Designing a minibinder against a bacterial TfoX N-terminal domain-containing protein

Target sequence: MTSNELFESIAAKLLSDETITRKKMFGSTGLSIGGKIFARLVKGKLVVKLPRERVEALTLSGMGEPFDPGHGRLMKAWVAVTATAGDEWLTLAEAARDFVGSEPGR

Starting binder sequence: HESLLARFKRFLSEQADRITVEDYKELLEVFFRARDVVRRIRREYAGELGEEVERELERLESELQNVVEALEFGLYYAKEKEAAAEEEEAQ

Every structure and outcome here is a computed prediction, not a laboratory measurement.

1. The starting binder receives aspartate in place of Ala16, glutamine in place of Glu58 and arginine in place of Glu69, and predicted affinity falls. The variant cannot be placed reliably on the target. Originally, Ala16 touches the target's Phe26 and Glu58 its Pro104, while Glu69 forms a salt bridge with its Lys49 and a hydrogen bond with its Trp78. Arginine may repel that lysine, though the other replacements could also contribute.

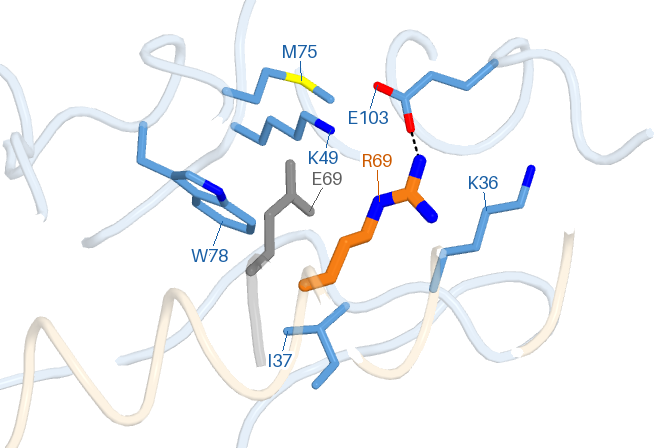
Arginine in place of Glu69 near the target's Lys49, Met75 and Trp78, with the old side chain gray, the new one orange and target residues blue. Throughout, dashed lines are the polar contacts of just the one model drawn; a bond that most other predictions lack is treated as absent in the text.

2. Isoleucine in place of Leu12 and leucine in place of Phe73 give a predicted regression from the starting binder, which remains the best design so far. No dependable bound arrangement emerges. Both original residues touch the target's Phe26, and Phe73 also nestles among its Arg40, Val47, Phe67, Met75 and Trp78. Leucine may underfill this largely hydrophobic pocket, but its effect is not isolated.

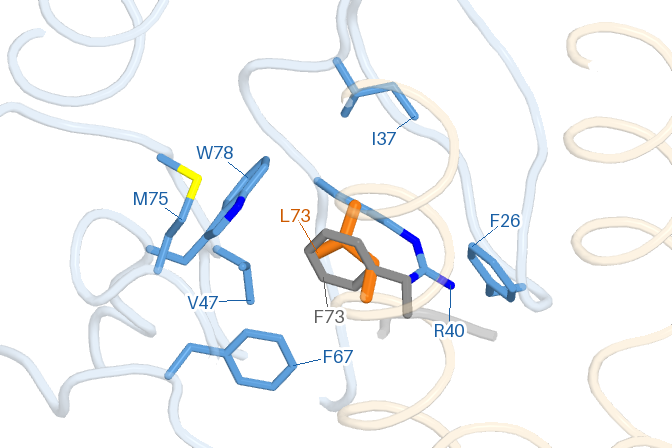
Leucine in place of Phe73, with the target's Phe26, Val47, Phe67 and Trp78.

3. Engineered into the starting binder, isoleucine in place of Ser13 and histidine in place of Tyr76 are predicted to tighten binding greatly. Position 13, in the first helix, trades a hydrogen bond to the backbone of the target's Lys24 for nonpolar contact with its Met25 and Phe26. Histidine, in the third helix, gives up the target's Val42, keeps its Phe67 and Pro69, and adds a backbone-to-backbone hydrogen bond with that proline. Either may account for the gain, and both are carried forward.

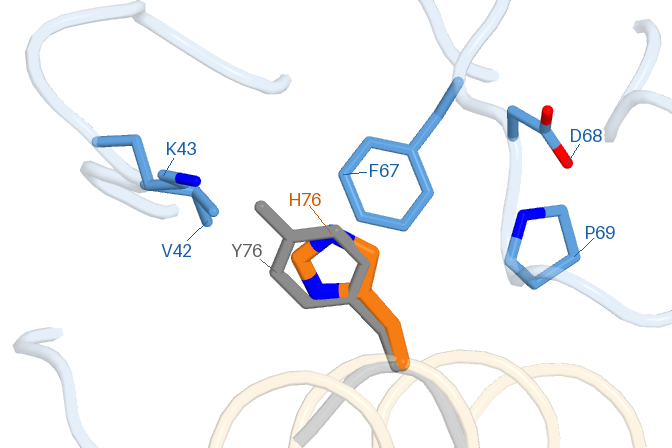
Histidine in place of Tyr76, with the target's Val42, Phe67 and Pro69.

4. There is reason to expect that isoleucine in place of the binder's Glu72 makes binding much weaker. Glutamate lies against the target's Pro69, His71 and Met75 and hydrogen-bonds to the histidine, which isoleucine no longer touches. The new backbone bond from the binder's His76 also disappears, as does the packing of its Lys79 against the target's Gly70. Glu72 stays, since it seems to provide a polar anchor for this target loop.

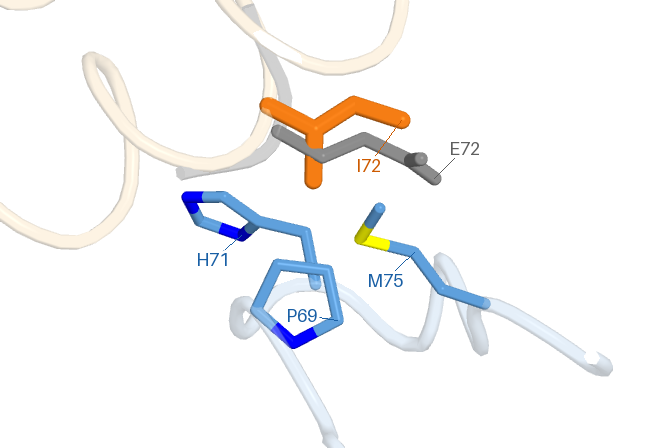
Isoleucine in place of Glu72, with the target's Pro69, His71 and Met75.

5. Consider glycine in place of both Ile13 and Ala16, with leucine in place of Glu72. The prediction is sharply reduced binding, and the variant is set aside. Leucine keeps glutamate's neighbours but cannot hydrogen-bond to the target's His71, echoing step 4. The glycines surrender side-chain contact with the target's Met25 and Phe26, although Gly13 gains a backbone bond to the latter. Glycine also tends to destabilize helices, so several causes are plausible.

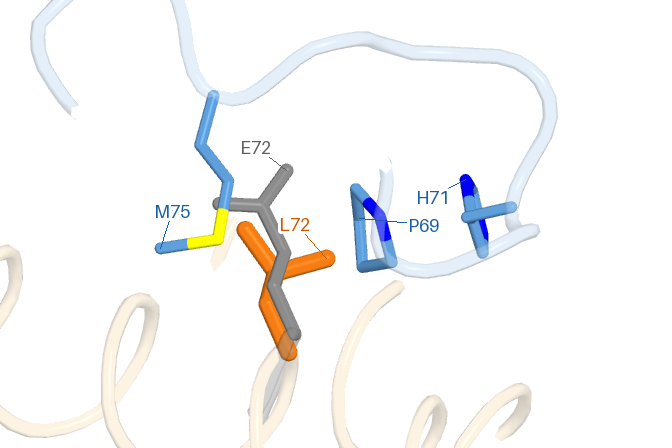
Leucine in place of Glu72, with the target's Pro69, His71 and Met75.

6. In the presence of tryptophan in place of the binder's Phe73, modelled binding appears greatly diminished. The larger ring keeps the pocket contacts and even reaches the target's Val42, but the binder's Glu69 loses its hydrogen bond and packing with the target's Trp78. The extra bulk probably disturbs the neighbouring fit, showing that a side chain can touch more and still serve less well. Phenylalanine is retained.

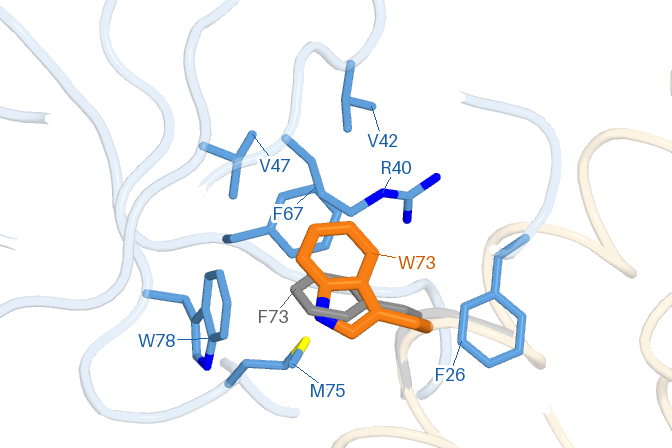
Tryptophan in place of Phe73, with the target's Phe26, Val42, Phe67 and Trp78.

7. With tyrosine in place of Lys9, phenylalanine in place of Leu12 and aspartate in place of Asn66, predicted affinity drops steeply. Lysine's hydrogen bond to the backbone of the target's Gly35 gives way to glancing contact with its Lys23 and Met25. Position 12 loses its faint hold on the target's Phe26. Aspartate gains a salt bridge with the target's Lys36, yet this evidently cannot rescue the combination, and none of it is kept.

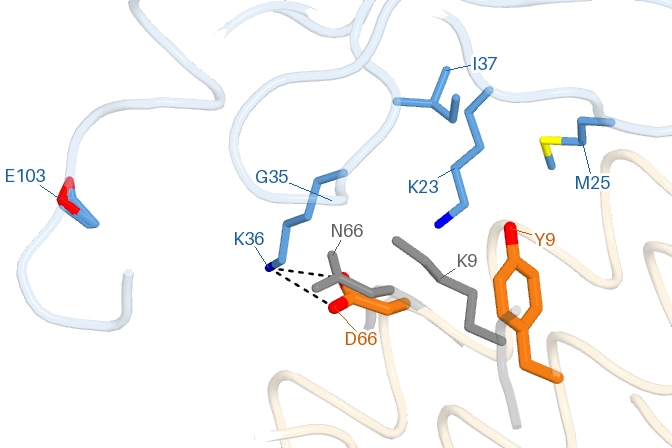
Tyrosine in place of Lys9 and aspartate in place of Asn66, with the target's Lys23, Met25, Gly35 and Lys36.

8. Methionine in place of Ala16, glutamine in place of Glu63 and tyrosine in place of Glu69 amount to a large predicted regression from the best design so far. The variant's position on the target is uncertain. Glu63 has no stable contact to lose, whereas tyrosine removes the charge that pairs with the target's Lys49, and methionine may crowd its Phe26. As in step 1, binder positions 16 and 69 change together, so their effects cannot be separated.

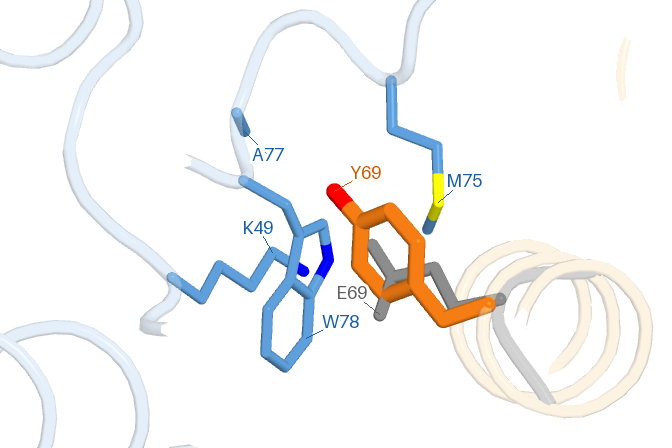
Tyrosine in place of Glu69, overlaid on the earlier design's pose, with the target's Lys49, Met75 and Trp78.

9. Introduced into the best design so far, lysine in place of Ser62, glutamine in place of Glu63 and tyrosine in place of Phe73 are predicted to loosen binding greatly. There is no trustworthy complex to inspect. Lysine removes the serine that hydrogen-bonds to the backbone of the target's Pro104, and tyrosine would bring a hydroxyl to the largely nonpolar pocket. Either could be costly, and the variant is dropped.

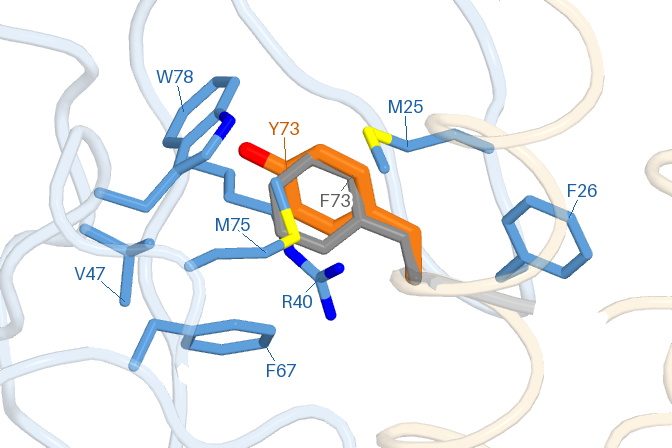
Tyrosine in place of Phe73, with the target's Phe26, Arg40, Val47 and Phe67.

10. Valine in place of the binder's Ala70 can be expected to make binding stronger. Both residues touch the target's Phe26, but valine offers the ring more nonpolar surface, which may improve the fit. Nearby, the binder's Asn66 gains hydrogen bonds to the target's Lys36 and Glu103, while its Lys9 loses the bond to the target's Gly35. This single replacement joins the best design so far.

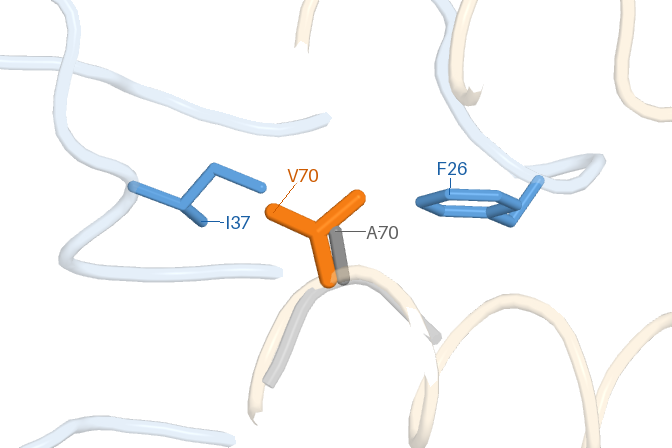
Valine in place of Ala70, with the target's Phe26 and Ile37.

11. Take tyrosine in place of Glu58 and tryptophan in place of Asn66. The prediction is reduced binding, so neither is adopted. Tyrosine still meets the target's Pro104. Tryptophan exchanges asparagine's hydrogen bonds for broad contact with the target's Lys36, Ile37, Lys49, Trp78 and Val100. Meanwhile the binder's Arg59, Ser62 and Glu69 lose packing against the target's Gly105, Pro104 and Lys49 respectively, suggesting that the added bulk unseats this stretch of helix.

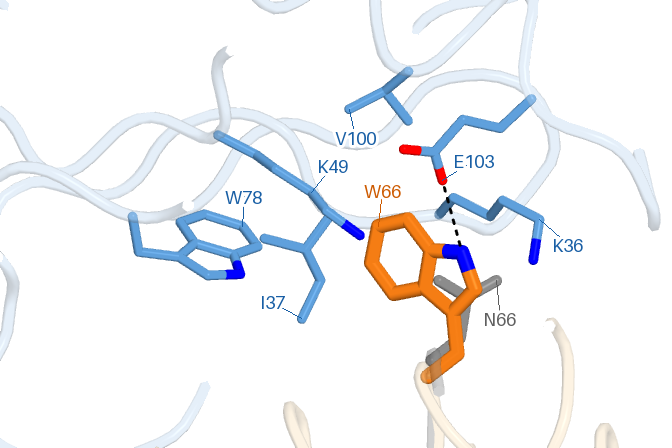
Tryptophan in place of Asn66, with the target's Lys36, Ile37, Lys49 and Trp78.

12. With valine in place of both Leu12 and Arg59, and isoleucine in place of Leu75, binding appears enhanced in the model. Val12 sits against the target's Phe26, which leucine only grazed. Val59 touches the target's Pro104 as well as Gly105, and Ile75 maintains contact with its His71. Closer nonpolar packing may outweigh the loss of the bond between the binder's Asn66 and the target's Lys36. The replacements go forward as a group.

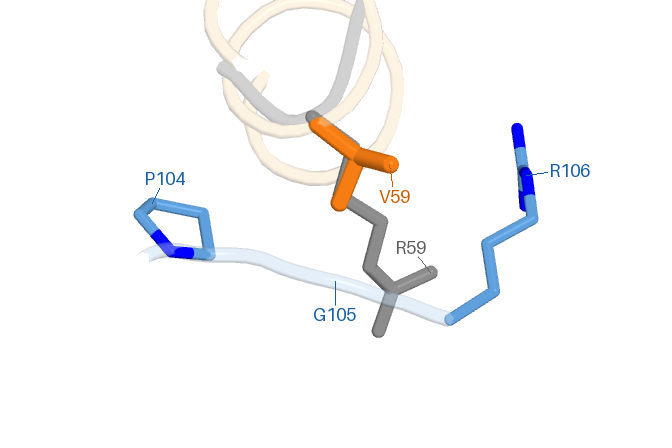
Valine in place of Arg59, with the target's Pro104, Gly105 and Arg106.

13. Given aspartate in place of Asn66, glutamine in place of Glu69 and phenylalanine in place of Tyr77, predicted affinity declines. Aspartate loses the hydrogen bond to the target's Glu103, a fellow acid. Glutamine hydrogen-bonds to the target's Lys49 and Trp78 but cannot form the salt bridge. Phenylalanine preserves tyrosine's contacts with the target's Phe26 and Gly27, making the altered charges the likelier cause. The best design so far stands.

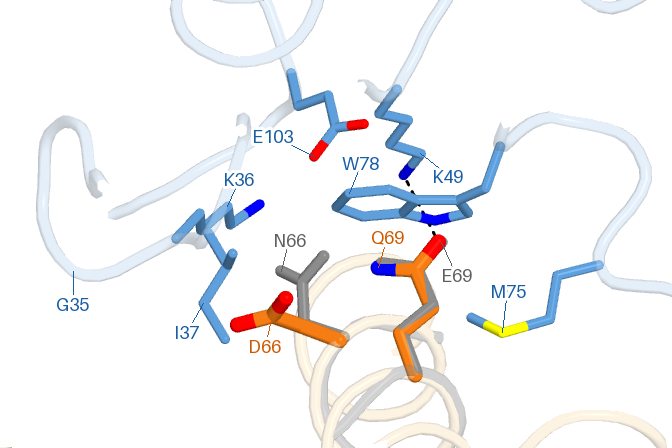
Glutamine in place of Glu69 and aspartate in place of Asn66, with the target's Lys36, Lys49, Trp78 and Glu103.

14. Arginine in place of the binder's Lys79 brings essentially no predicted change from the best design so far. Both long, basic side chains rest against the target's Gly70 and hydrogen-bond to its backbone, so they seem interchangeable here. Lysine stays.

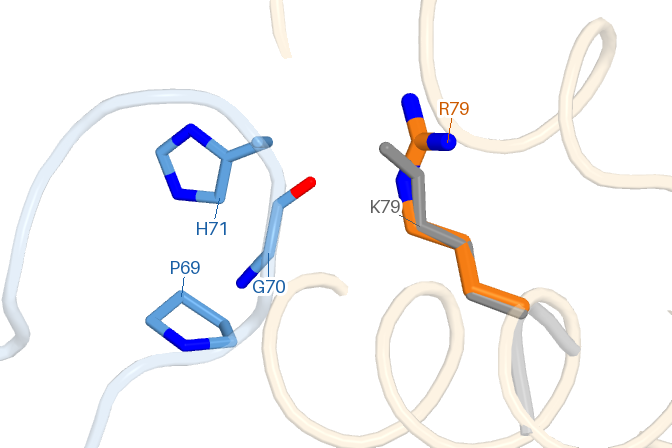
Arginine in place of Lys79, with the target's Pro69, Gly70 and His71.

15. Built into the best design so far, leucine in place of both Val12 and Lys79 is predicted to leave binding about the same, and is not adopted. Leu12 again only brushes the target's Phe26, and Leu79 touches its Gly70 without the hydrogen bond. Unless opposing effects cancel, that bond matters little, and the gain in step 12 owes more to binder position 59 or 75.

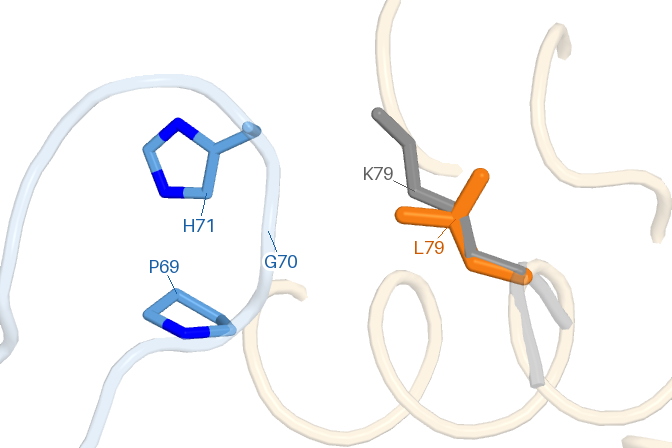
Leucine in place of Lys79, with the target's Pro69, Gly70 and His71.

16. Lysine in place of the binder's Arg35 is expected to make binding neither stronger nor weaker. Arginine, in the second helix, lies near the like charge of the target's Arg73, while lysine makes no lasting contact. Any repulsion relieved is apparently minor, and arginine remains.

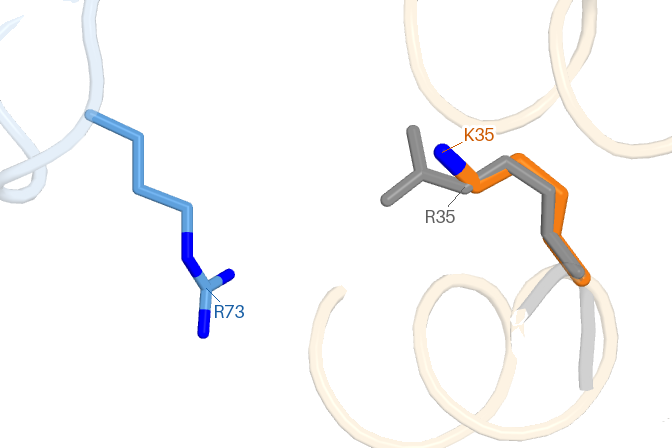
Lysine in place of Arg35, with the target's Arg73.

17. Consider phenylalanine in place of the binder's His76. Predicted binding is about unchanged, so histidine is kept. Phenylalanine adds the target's Val42 and Lys43 to the existing contacts with its Phe67 and Pro69, while the binder's Phe73 loses touch with the target's Ile37. This tolerance hints that Ile13 mattered more in step 3, though it does not prove it.

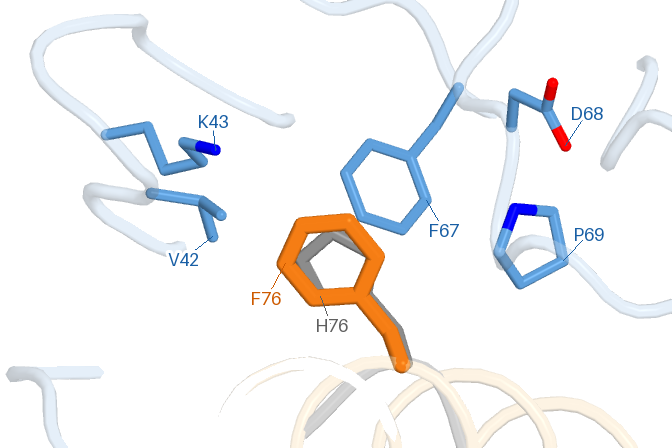
Phenylalanine in place of His76, with the target's Val42, Lys43, Phe67 and Pro69.

The best design overall comes from step 12 and carries Val12, Ile13, Val59, Val70, Ile75 and His76. Its interface is modelled with confidence, and it is predicted to bind far better than the starting binder.

Final binder sequence: HESLLARFKRFVIEQADRITVEDYKELLEVFFRARDVVRRIRREYAGELGEEVERELEVLESELQNVVEVLEFGIHYAKEKEAAAEEEEAQ

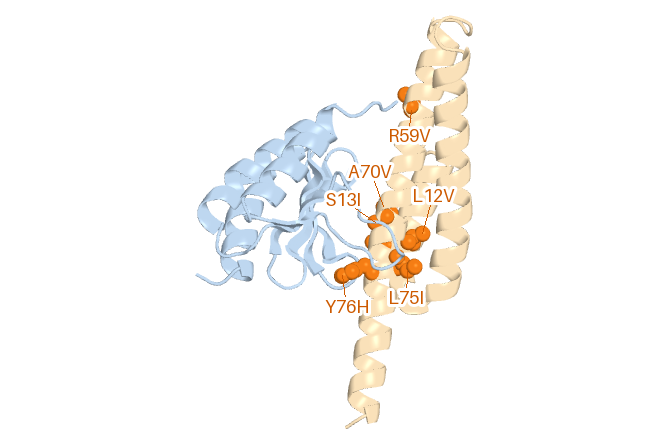
The whole final complex, with the target pale blue, the binder pale orange and side chains that differ from the start as orange spheres.

The predictions favor a binder anchored by its third helix. Phenylalanine at binder position 73 suits the pocket lined by the target's Phe26, Val47, Phe67, Met75 and Trp78. Beside it, they favor glutamate at 72 to hydrogen-bond with the target's His71, and glutamate at 69 to engage its Lys49 and Trp78, although position 69 never changes alone.

Around the target's Phe26, the models favor modest nonpolar side chains, most clearly valine at binder position 70 and probably isoleucine at 13 and alanine at 16. Along the target's Glu103 to Gly105, the preferred design uses valine at 59, serine at 62 and asparagine at 66. Binder positions 35, 76 and 79 tolerate the alternatives tried on the later design.

The clearest things to avoid are tryptophan at 73 and a nonpolar residue at 72. Combinations that remove the negative charge at 69, put aspartate or tryptophan at 66, or put glycines in the first helix also fare worse. On this target, the predictions favor snug packing that leaves the key polar contacts intact.